# Side-chain choices in a minibinder for a DegV protein

A leucine lies in a loop of the target, a DegV family protein from Mycoplasmatota, with a lysine as its next neighbor. An 86-residue helical minibinder is modeled against this site. The structures here are computed, so every effect on binding is a prediction, not a measurement.

Target sequence: MIKFENGDDFLEDKIAIIACSNACLDYFENDYNIKIFRSTLHLGDEDFLDYIDISADDFYKRLENDKTVFPSSSYYPLGKMIETYEELVKEGYNKAIVISISSELSGIVNASKMAANEVEGLEVTVFDSKTLAYPEAKMALTAGEMASKGESVKEIIKELEYIRDNNKIYFAVNTLTYLVKNGRLSNASGFIGNTLKIKPLLTISKDGKVETVEKIRTFKKAVDRVLEMYFEETKGKNVEPFIVHANNEETRDYLIEVLKKDNPELKEIATMPLTAVVGAHSGPKTIGLGYYIKK

Starting binder: MSEKEVRELQNLADFLMSEARKTDDDDEVENIAMIIALVIHELIANGKTDVAREILQMLKEVAEKKNESQKEQLEDIIERLAKKLQ

Predicted complex (target, then binder):
């Protein structure tokens, strides 16, 4: 897109889109050249760049093989963010949008802004998705498409705000151990005494926090409850469903069959594995079902 | 790690051992064992290896009272934790 500013001094805006590992975007094909602030997975004495050094499948197999391993993660280093911005300037970009995991779940929002202050020639907008996984990926893909069509930062942000306000995801986790280890569960302080016999049903709140919706005694009942909430909340609405999973293909396939039986016109349901960095906090066998309410 | 924090982890381990003795549910046994492993992991990381060994010994005693499948599951966890305490 060619734009003129103050006469012929500036010919075009070139907008880069940057996402985080937590969007699980590596598991979707796209042509938008979206850059990824890759988190590092810490597993024992080893460090792995998410997706690049360890696949989701290999990560979950390691957790299932050794129940005494407690992974942790670090978000993309500030110095590396600065280098990414500097490289974008060299590539001719003058603007960037960083679509970040919820600020309640990671310090990436603030770190991205701090890194931007150290770089000249790039106007960086940091967008707090207040979520993760597929809704974050949808924001990144939508931004990539809009940028490729020459839409402005303002137009893109307005669309991202709509997606942020019109999505929901519910999770069934197999255990709270991983969430407690990493401190990701809002209001988790009372988990011990009463949580051993439950499979909590979780969601991401409008504020971007992980919240307990219900306490369910079995994983299978939690999955069924997620379906009930999905159908109750999507009744009469034009929605795009999606499924995320931590090496739980059996439950994923069950959800797909139920959704297609309810709406035979569904041709495609977005599915993705939860990438290793997300799985380090949620644990293996986690299943998520959500929706985006279409305009 | 404070002495108060060590006592809190010891109290948690005692509670978890009591729950492990009561349940016949394989999933509950596994979840309990994983949290005990996390407690032991944190104690080792903070130089409290004597307390970690005591808790591991308690888990060994619980494992001897479980059915064969549950005992095998716990023994794998116990063996891995024991190596970390060498």
């Amino acid at each position: 897109m060619i734009k003129f500013e103050n006469g012929d001094d500036f010919l075009e805006d070139k907008i880069a889109i940057i996402a985080c590992s937590n969007a699980c975007l590596d598991y979707f094909e796209n042509d938008y050249n979206i850059k990824i602030f890759r988190s590092t997975l810490h597993l024992g004495d080893e460090d792995f760049l998410d997706y690049i050094d360890i696949s989701a499948d290999d990560f979950y197999k390691r957790l299932e093989n050794d129940k005494t391993v407690f992974p942790s993660s670090s978000y993309y280093p500030l110095g590396k963010m600065i280098e990414t911005y500097e490289e974008l300037v060299k590539e001719g970009y003058n603007k960037a949008i960083v679509i970040s995991i919820s600020s309640e779940l990671s310090g990436i929002v603030n770190a991205s802004k701090m890194a931007a202050n150290e770089v000249e020639g790039l106007e960086v907008t940091v967008f707090d998705s207040k979520t993760l996984a597929y809704p974050e990926a949808k924001m990144a893909l939508t931004a990539g498409e809009m940028a490729s069509k020459g839409e402005s930062v303002k137009e893109i942000i307005k669309e991202l705000e709509y997606i942020r306000d019109n999505n929901k995801i519910y999770f069934a986790v197999n255990t709270l151990t991983y969430l407690v280890k990493n401190g990701r569960l809002s209001n988790a302080s009372g988990f011990i005494g009463n949580t051993l016999k439950i499979k909590p049903l979780l969601t991401i709140s409008k504020d971007g926090k992980v919240e307990t919706v219900e306490k369910i005694r079995t994983f299978k009942k939690a999955v069924d409850r997620v379906l009930e909430m999905y159908f109750e909340e999507t009744k009469g609405k034009n929605v795009e469903p999606f499924i995320v999973h931590a090496n739980n293909e059996e439950t994923r396939d069950y959800l797909i069959e139920v959704l297609k039986k309810d709406n035979p016109e569904l041709k495609e349901i977005a599915t993705m594995p939860l990438t290793a960095v997300v799985g380090a906090h949620s644990g293996p066998k986690t299943i998520g079902l959500g929706y985006y309410i279409k305009k | 790690m404070s002495e108060k924090e060590v006592r809190e982890l010891q109290n948690l381990a005692d509670f978890l051992m009591s729950e492990a003795r009561k349940t016949d549910d394989d999933d509950e046994v596994e979840n309990i064992a994983m949290i005990i492993a996390l407690v032991i992991h944190e104690l080792i990381a903070n130089g409290k290896t004597d307390v970690a060994r005591e808790i591991l010994q308690m888990l060994k005693e619980v494992a001897e009272k479980k059915n064969e499948s549950q005992k095998e599951q716990l023994e794998d966890i116990i063996e891995r934790l024991a190596k970390k305490l060498q």

That leucine is target Leu196, met by binder helices 1 and 2, while helices 2 and 4 meet the target stretch from Asn65 to Phe70. Each variant makes its swaps in the parent sequence, the best binder so far.

## 1. Ala37Asp

Q: Binder Ala37, in helix 2, rests against target Phe70. What happens with aspartate there?

A: The variant is predicted to bind much more weakly and is set aside. No reliable bound structure emerges, but pressing a larger, charged group against an aromatic ring is probably costly.

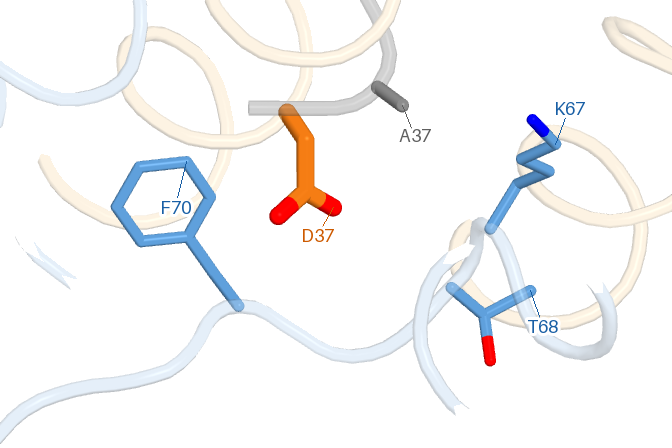
Ala37Asp near target Lys67, Thr68 and Phe70, with the old side chain gray, the new one orange and target residues blue. These views use one predicted model apiece and draw its polar contacts as dashes; the discussion ignores those that don't recur across predictions.

## 2. Ile35Leu + Arg80Gln

Q: Binder Ile35, in helix 2, grazes target Thr177 and Leu196. Binder Arg80, in helix 4, forms a salt bridge with target Asp66 and a hydrogen bond to the Asn65 backbone. How do leucine and glutamine compare?

A: Predicted binding is about the same, and the parent sequence stays. Leu35 meets target Thr177, while Gln80 loses the salt bridge but adds a bond to the target Lys67 backbone and contact with Thr68. Gains and losses may cancel.

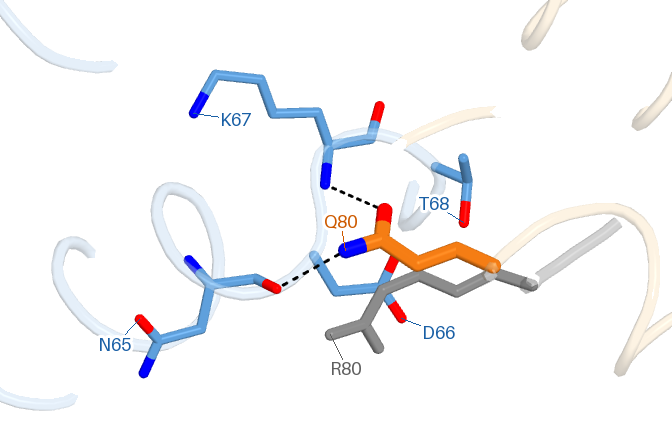
Arg80Gln beside target Asn65, Asp66, Lys67 and Thr68.

## 3. Glu28Leu + Ile35Tyr

Q: Binder Glu28, in helix 2, lies against target Lys197. What if it becomes leucine while the loosely engaged Ile35 becomes tyrosine?

A: The pair is predicted to improve binding, and both swaps carry forward. Leu28 touches target Leu196 as well as Lys197, and Tyr35 spans target Thr177, Ile192 and Leu196. Fuller coverage of this largely nonpolar patch is the likely reason, though neither swap can be credited alone.

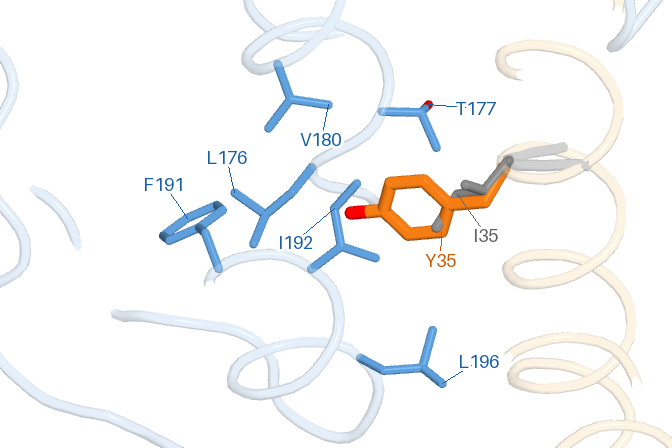
Ile35Tyr among target residues including Thr177, Val180, Ile192 and Leu196.

## 4. Glu19Asp + Tyr35Arg

Q: Binder Glu19, in helix 1, touches target Leu196 and pairs with the charge of Lys197. What follows from shortening it and replacing Tyr35, on the nonpolar patch, with arginine?

A: This variant is predicted to bind far more weakly and is dropped. Its placement is too uncertain to read contacts. Aspartate may fall short of the lysine, and arginine may cover the patch poorly.

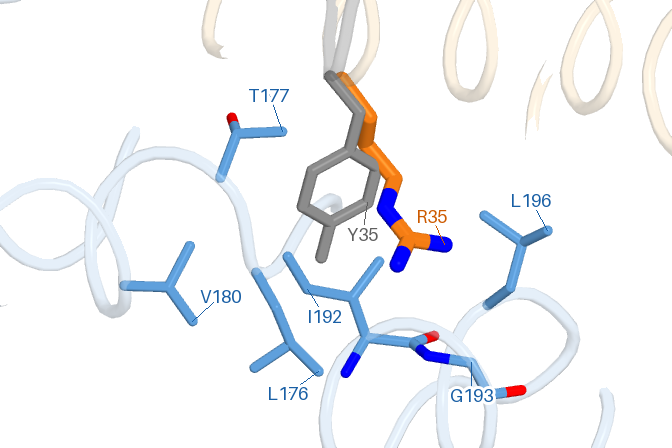
Tyr35Arg, laid onto the parent sequence's pose, near target Thr177, Val180, Ile192 and Leu196.

## 5. Leu9Phe + Arg80Lys

Q: Binder Leu9, in helix 1, contacts target Leu185 and Ser186, and Arg80 still pairs with target Asp66. What do phenylalanine and lysine do?

A: The variant is predicted to bind more tightly and becomes the parent sequence. Phe9 keeps the same partners, and Lys80 holds target Asn65 and Asp66 without the salt bridge. Binder Asn31 gains a bond to the target Leu196 backbone. The larger ring may fit more snugly, but the contacts do not settle the cause.

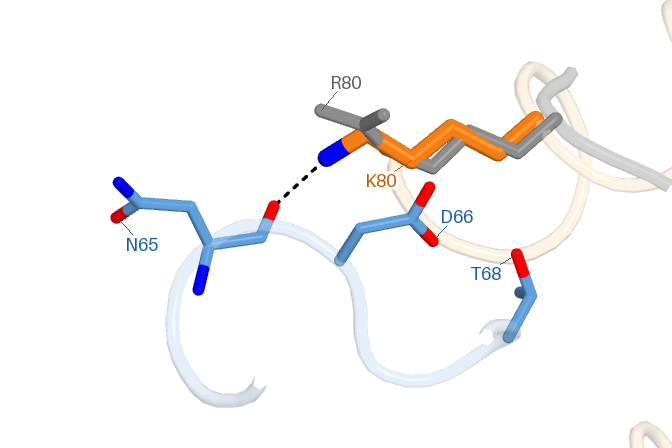
Arg80Lys with target Asn65, Asp66 and Thr68.

## 6. Glu8Lys + Ile32Lys

Q: Binder Glu8, in helix 1, skims target Ser186 and Asn187, while Ile32, in helix 2, leans on target Leu196. How does lysine fare at both positions?

A: The swaps are predicted to impair binding greatly, and neither is kept. Lys8 only brushes target Gly190. Lys32 bonds to the target Leu196 backbone, but binder Leu28 and Asn31 lose their hold on that residue. A charge inside this nonpolar cluster is the likelier culprit, although it is not tested alone.

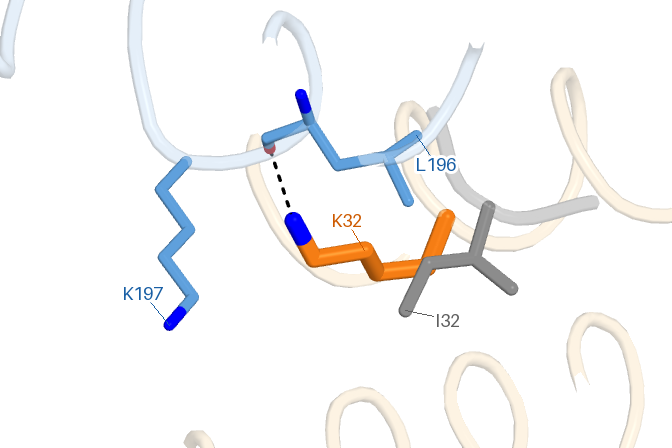
Ile32Lys next to target Leu196 and Lys197.

## 7. Glu8Phe + Met34Gln

Q: Binder Met34, in helix 2, lies against target Lys67, Thr175 and Tyr178. What if it becomes glutamine and the peripheral Glu8 becomes phenylalanine?

A: The variant is predicted to bind more weakly, so the parent sequence stands. Yet Phe8 reaches target Leu185, Ser186 and Ser189, and Gln34 hydrogen-bonds to target Thr177, Tyr178 and the Lys67 backbone. These contacts do not explain the loss; perhaps the bonds fail to repay the cost of stripping water from an amide.

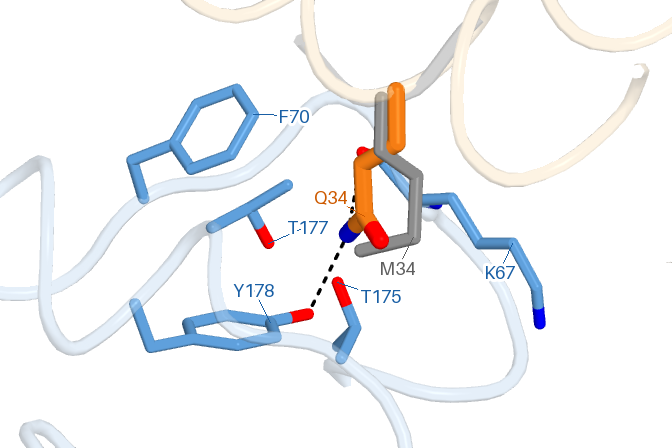
Met34Gln amid target Lys67, Phe70, Thr175, Thr177 and Tyr178.

## 8. Tyr35Arg

Q: Binder Tyr35 now covers target Thr177, Val180, Ile192 and Leu196. What does arginine do by itself?

A: It is predicted to impair binding, and tyrosine stays. Arg35 adds hydrogen bonds to target Thr177, Thr195 and the Ile192 backbone but loses Val180, suggesting that a broad ring suits this patch better than a charged chain. The steeper fall in variant 4 hints that Glu19Asp also hurts, though the parent sequences differ.

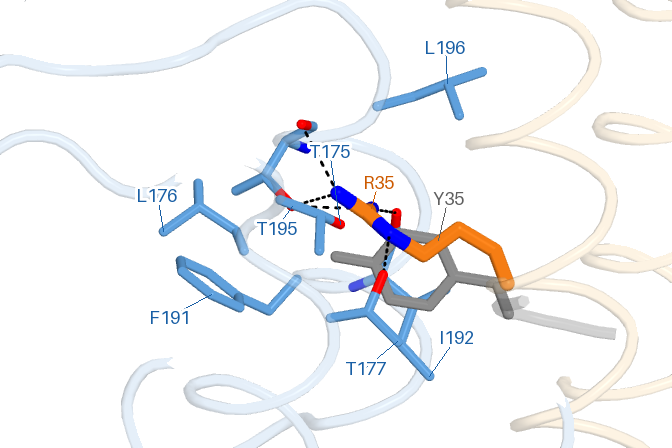
Tyr35Arg facing target residues including Thr177, Ile192, Thr195 and Leu196.

## 9. Leu38Glu + Lys80Arg

Q: Binder Leu38, in helix 2, nestles against target Phe70, Lys181 and Leu185, and Lys80 meets target Asn65 and Asp66. What comes of glutamate at 38 with arginine restored at 80?

A: The variant is predicted to bind much more weakly and is discarded. It yields no dependable complex. Since earlier parent sequences accommodate Arg80, suspicion falls on burying glutamate beside target Phe70, despite the nearby lysine.

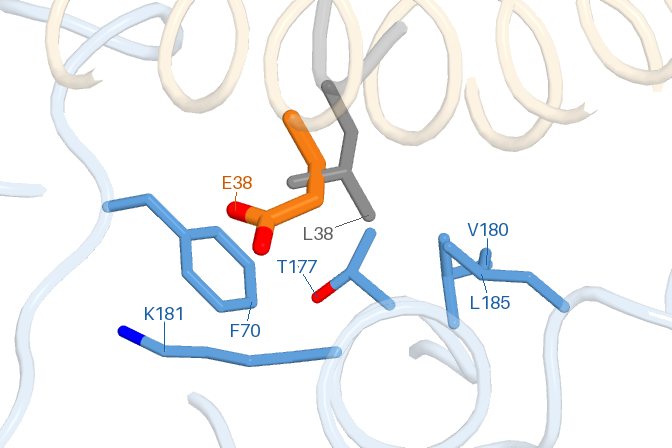
Leu38Glu near target Phe70, Thr177, Val180, Lys181 and Leu185.

## 10. Leu16Val + Glu19Leu

Q: Binder Leu16 and Glu19, in helix 1, both touch target Leu196, and Glu19 bridges to target Lys197. How do valine and leucine perform?

A: Together they are predicted to impair binding severely and are left behind. Val16 still contacts target Leu196, but Leu19 hardly reaches it and cannot form the salt bridge. Losing that charge pair probably matters, and valine's lower helix preference may contribute.

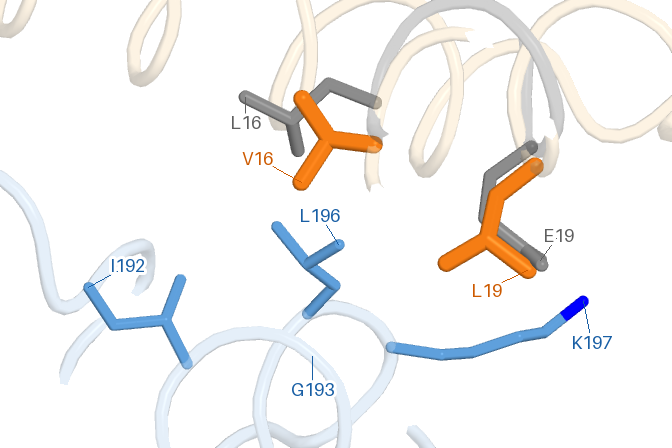
Leu16Val + Glu19Leu opposite target Ile192, Gly193, Leu196 and Lys197.

## 11. Thr49Asp

Q: Binder Thr49, in helix 3, has no lasting contact with the target. Does a negative charge here matter?

A: Predicted binding is essentially unchanged, and threonine remains. Asp49 also stays clear of the target, which probably explains the indifference.

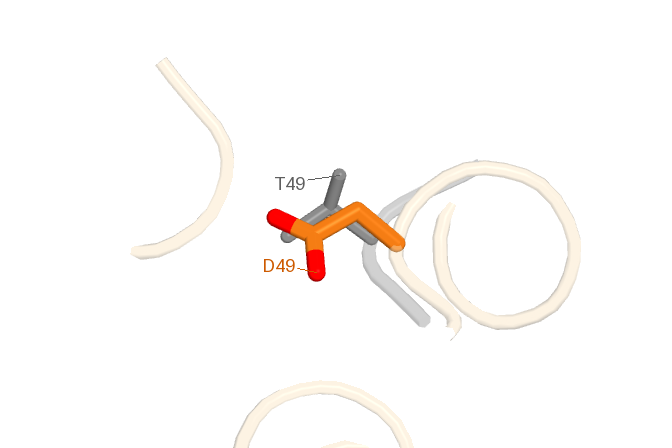
Thr49Asp, with no target residue near enough to draw.

## 12. His41Asn

Q: Binder His41, in helix 2, sits against target Phe70. What does the smaller asparagine bring?

A: The swap is predicted to improve binding and joins the parent sequence. Asn41 trades the ring contact for a hydrogen bond to the target Thr68 backbone. Target Phe70 now meets binder Met34 and loses binder Ala37. The new bond, the repacking or both may account for the gain.

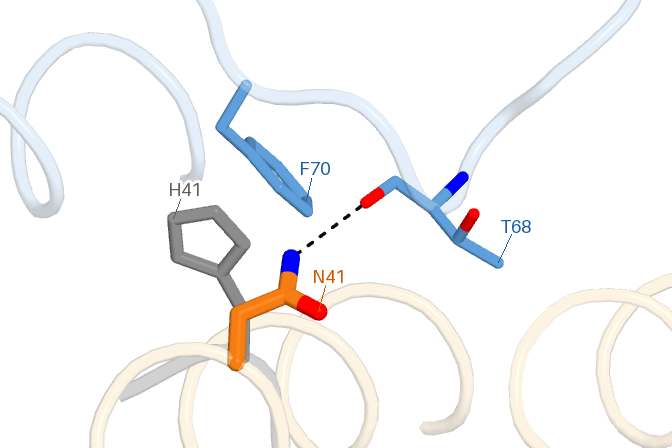
His41Asn beside target Thr68 and Phe70.

## 13. Gln10Lys + Leu12Ile

Q: In binder helix 1, Gln10 has no regular target partner, while Leu12 touches target Ser189 and Ile192. What changes with lysine and isoleucine?

A: The variant is predicted to bind about as tightly, and neither swap is adopted. Lys10 finds no partner, and Ile12 keeps target Ser189 but loses Ile192. That contact may be dispensable, or offset by a bond from binder Asn31 to the target Leu196 backbone, which variant 12 lacks.

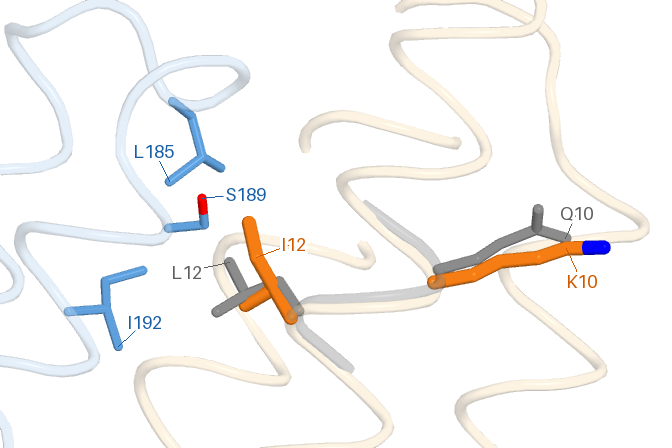
Gln10Lys + Leu12Ile with target Leu185, Ser189 and Ile192.

## 14. Leu81Lys

Q: Binder Leu81, in helix 4, presses against target Thr68. How does lysine behave there?

A: The variant is predicted to bind far more weakly, so leucine stays. Lys81 still touches target Thr68, but binder Lys84 loses its hydrogen bonds to that residue's backbone and side chain. Another positive charge between binder Lys80 and Lys84 may push the latter out of position.

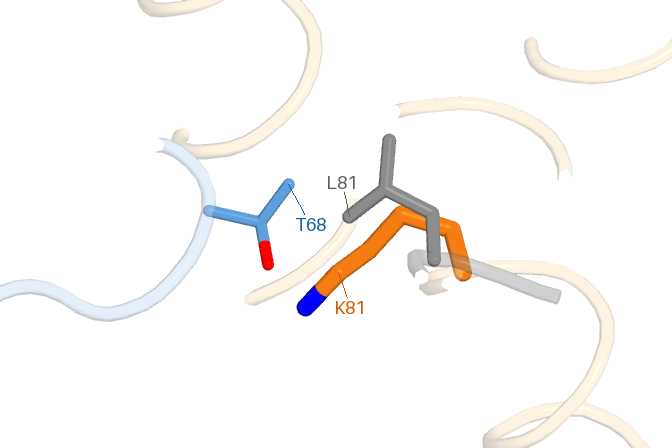
Leu81Lys against target Thr68.

## What the predictions favor

The best design is variant 12, which carries Leu9Phe + Glu28Leu + Ile35Tyr + His41Asn + Arg80Lys and is predicted to bind much more tightly than the start.

Final binder: MSEKEVREFQNLADFLMSEARKTDDDDLVENIAMYIALVINELIANGKTDVAREILQMLKEVAEKKNESQKEQLEDIIEKLAKKLQ

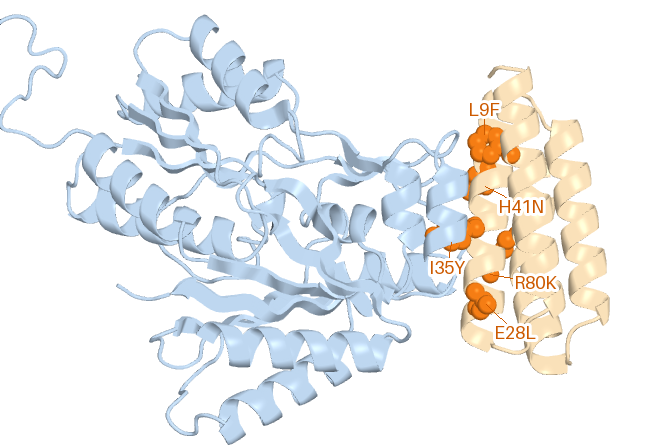
The whole final complex, with the target pale blue, the binder pale orange and side chains that differ from the start as orange spheres.

The predictions favor nonpolar cover around target Leu196 and Ile192, supplied by binder Phe15, Leu16, Leu28, Ile32 and the ring of Tyr35, with Glu19 reaching target Lys197 at the rim. Binder Phe9 extends the cover to target Leu185.

Around target Thr68 and Phe70, they favor a binder with small Ala37, hydrophobic Met34, Leu38 and Leu81, and hydrogen bonds from Asn41 and Lys84. Binder position 80 appears to accept several long polar side chains and to need no salt bridge.

They disfavor charge at the packed binder positions 32, 35, 37, 38 and 81, and replacing Glu19 or Met34, though only 35, 37 and 81 are tested by single swaps. On this target, extra hydrogen bonds are a doubtful trade when they bring a polar group into well-fitted nonpolar packing.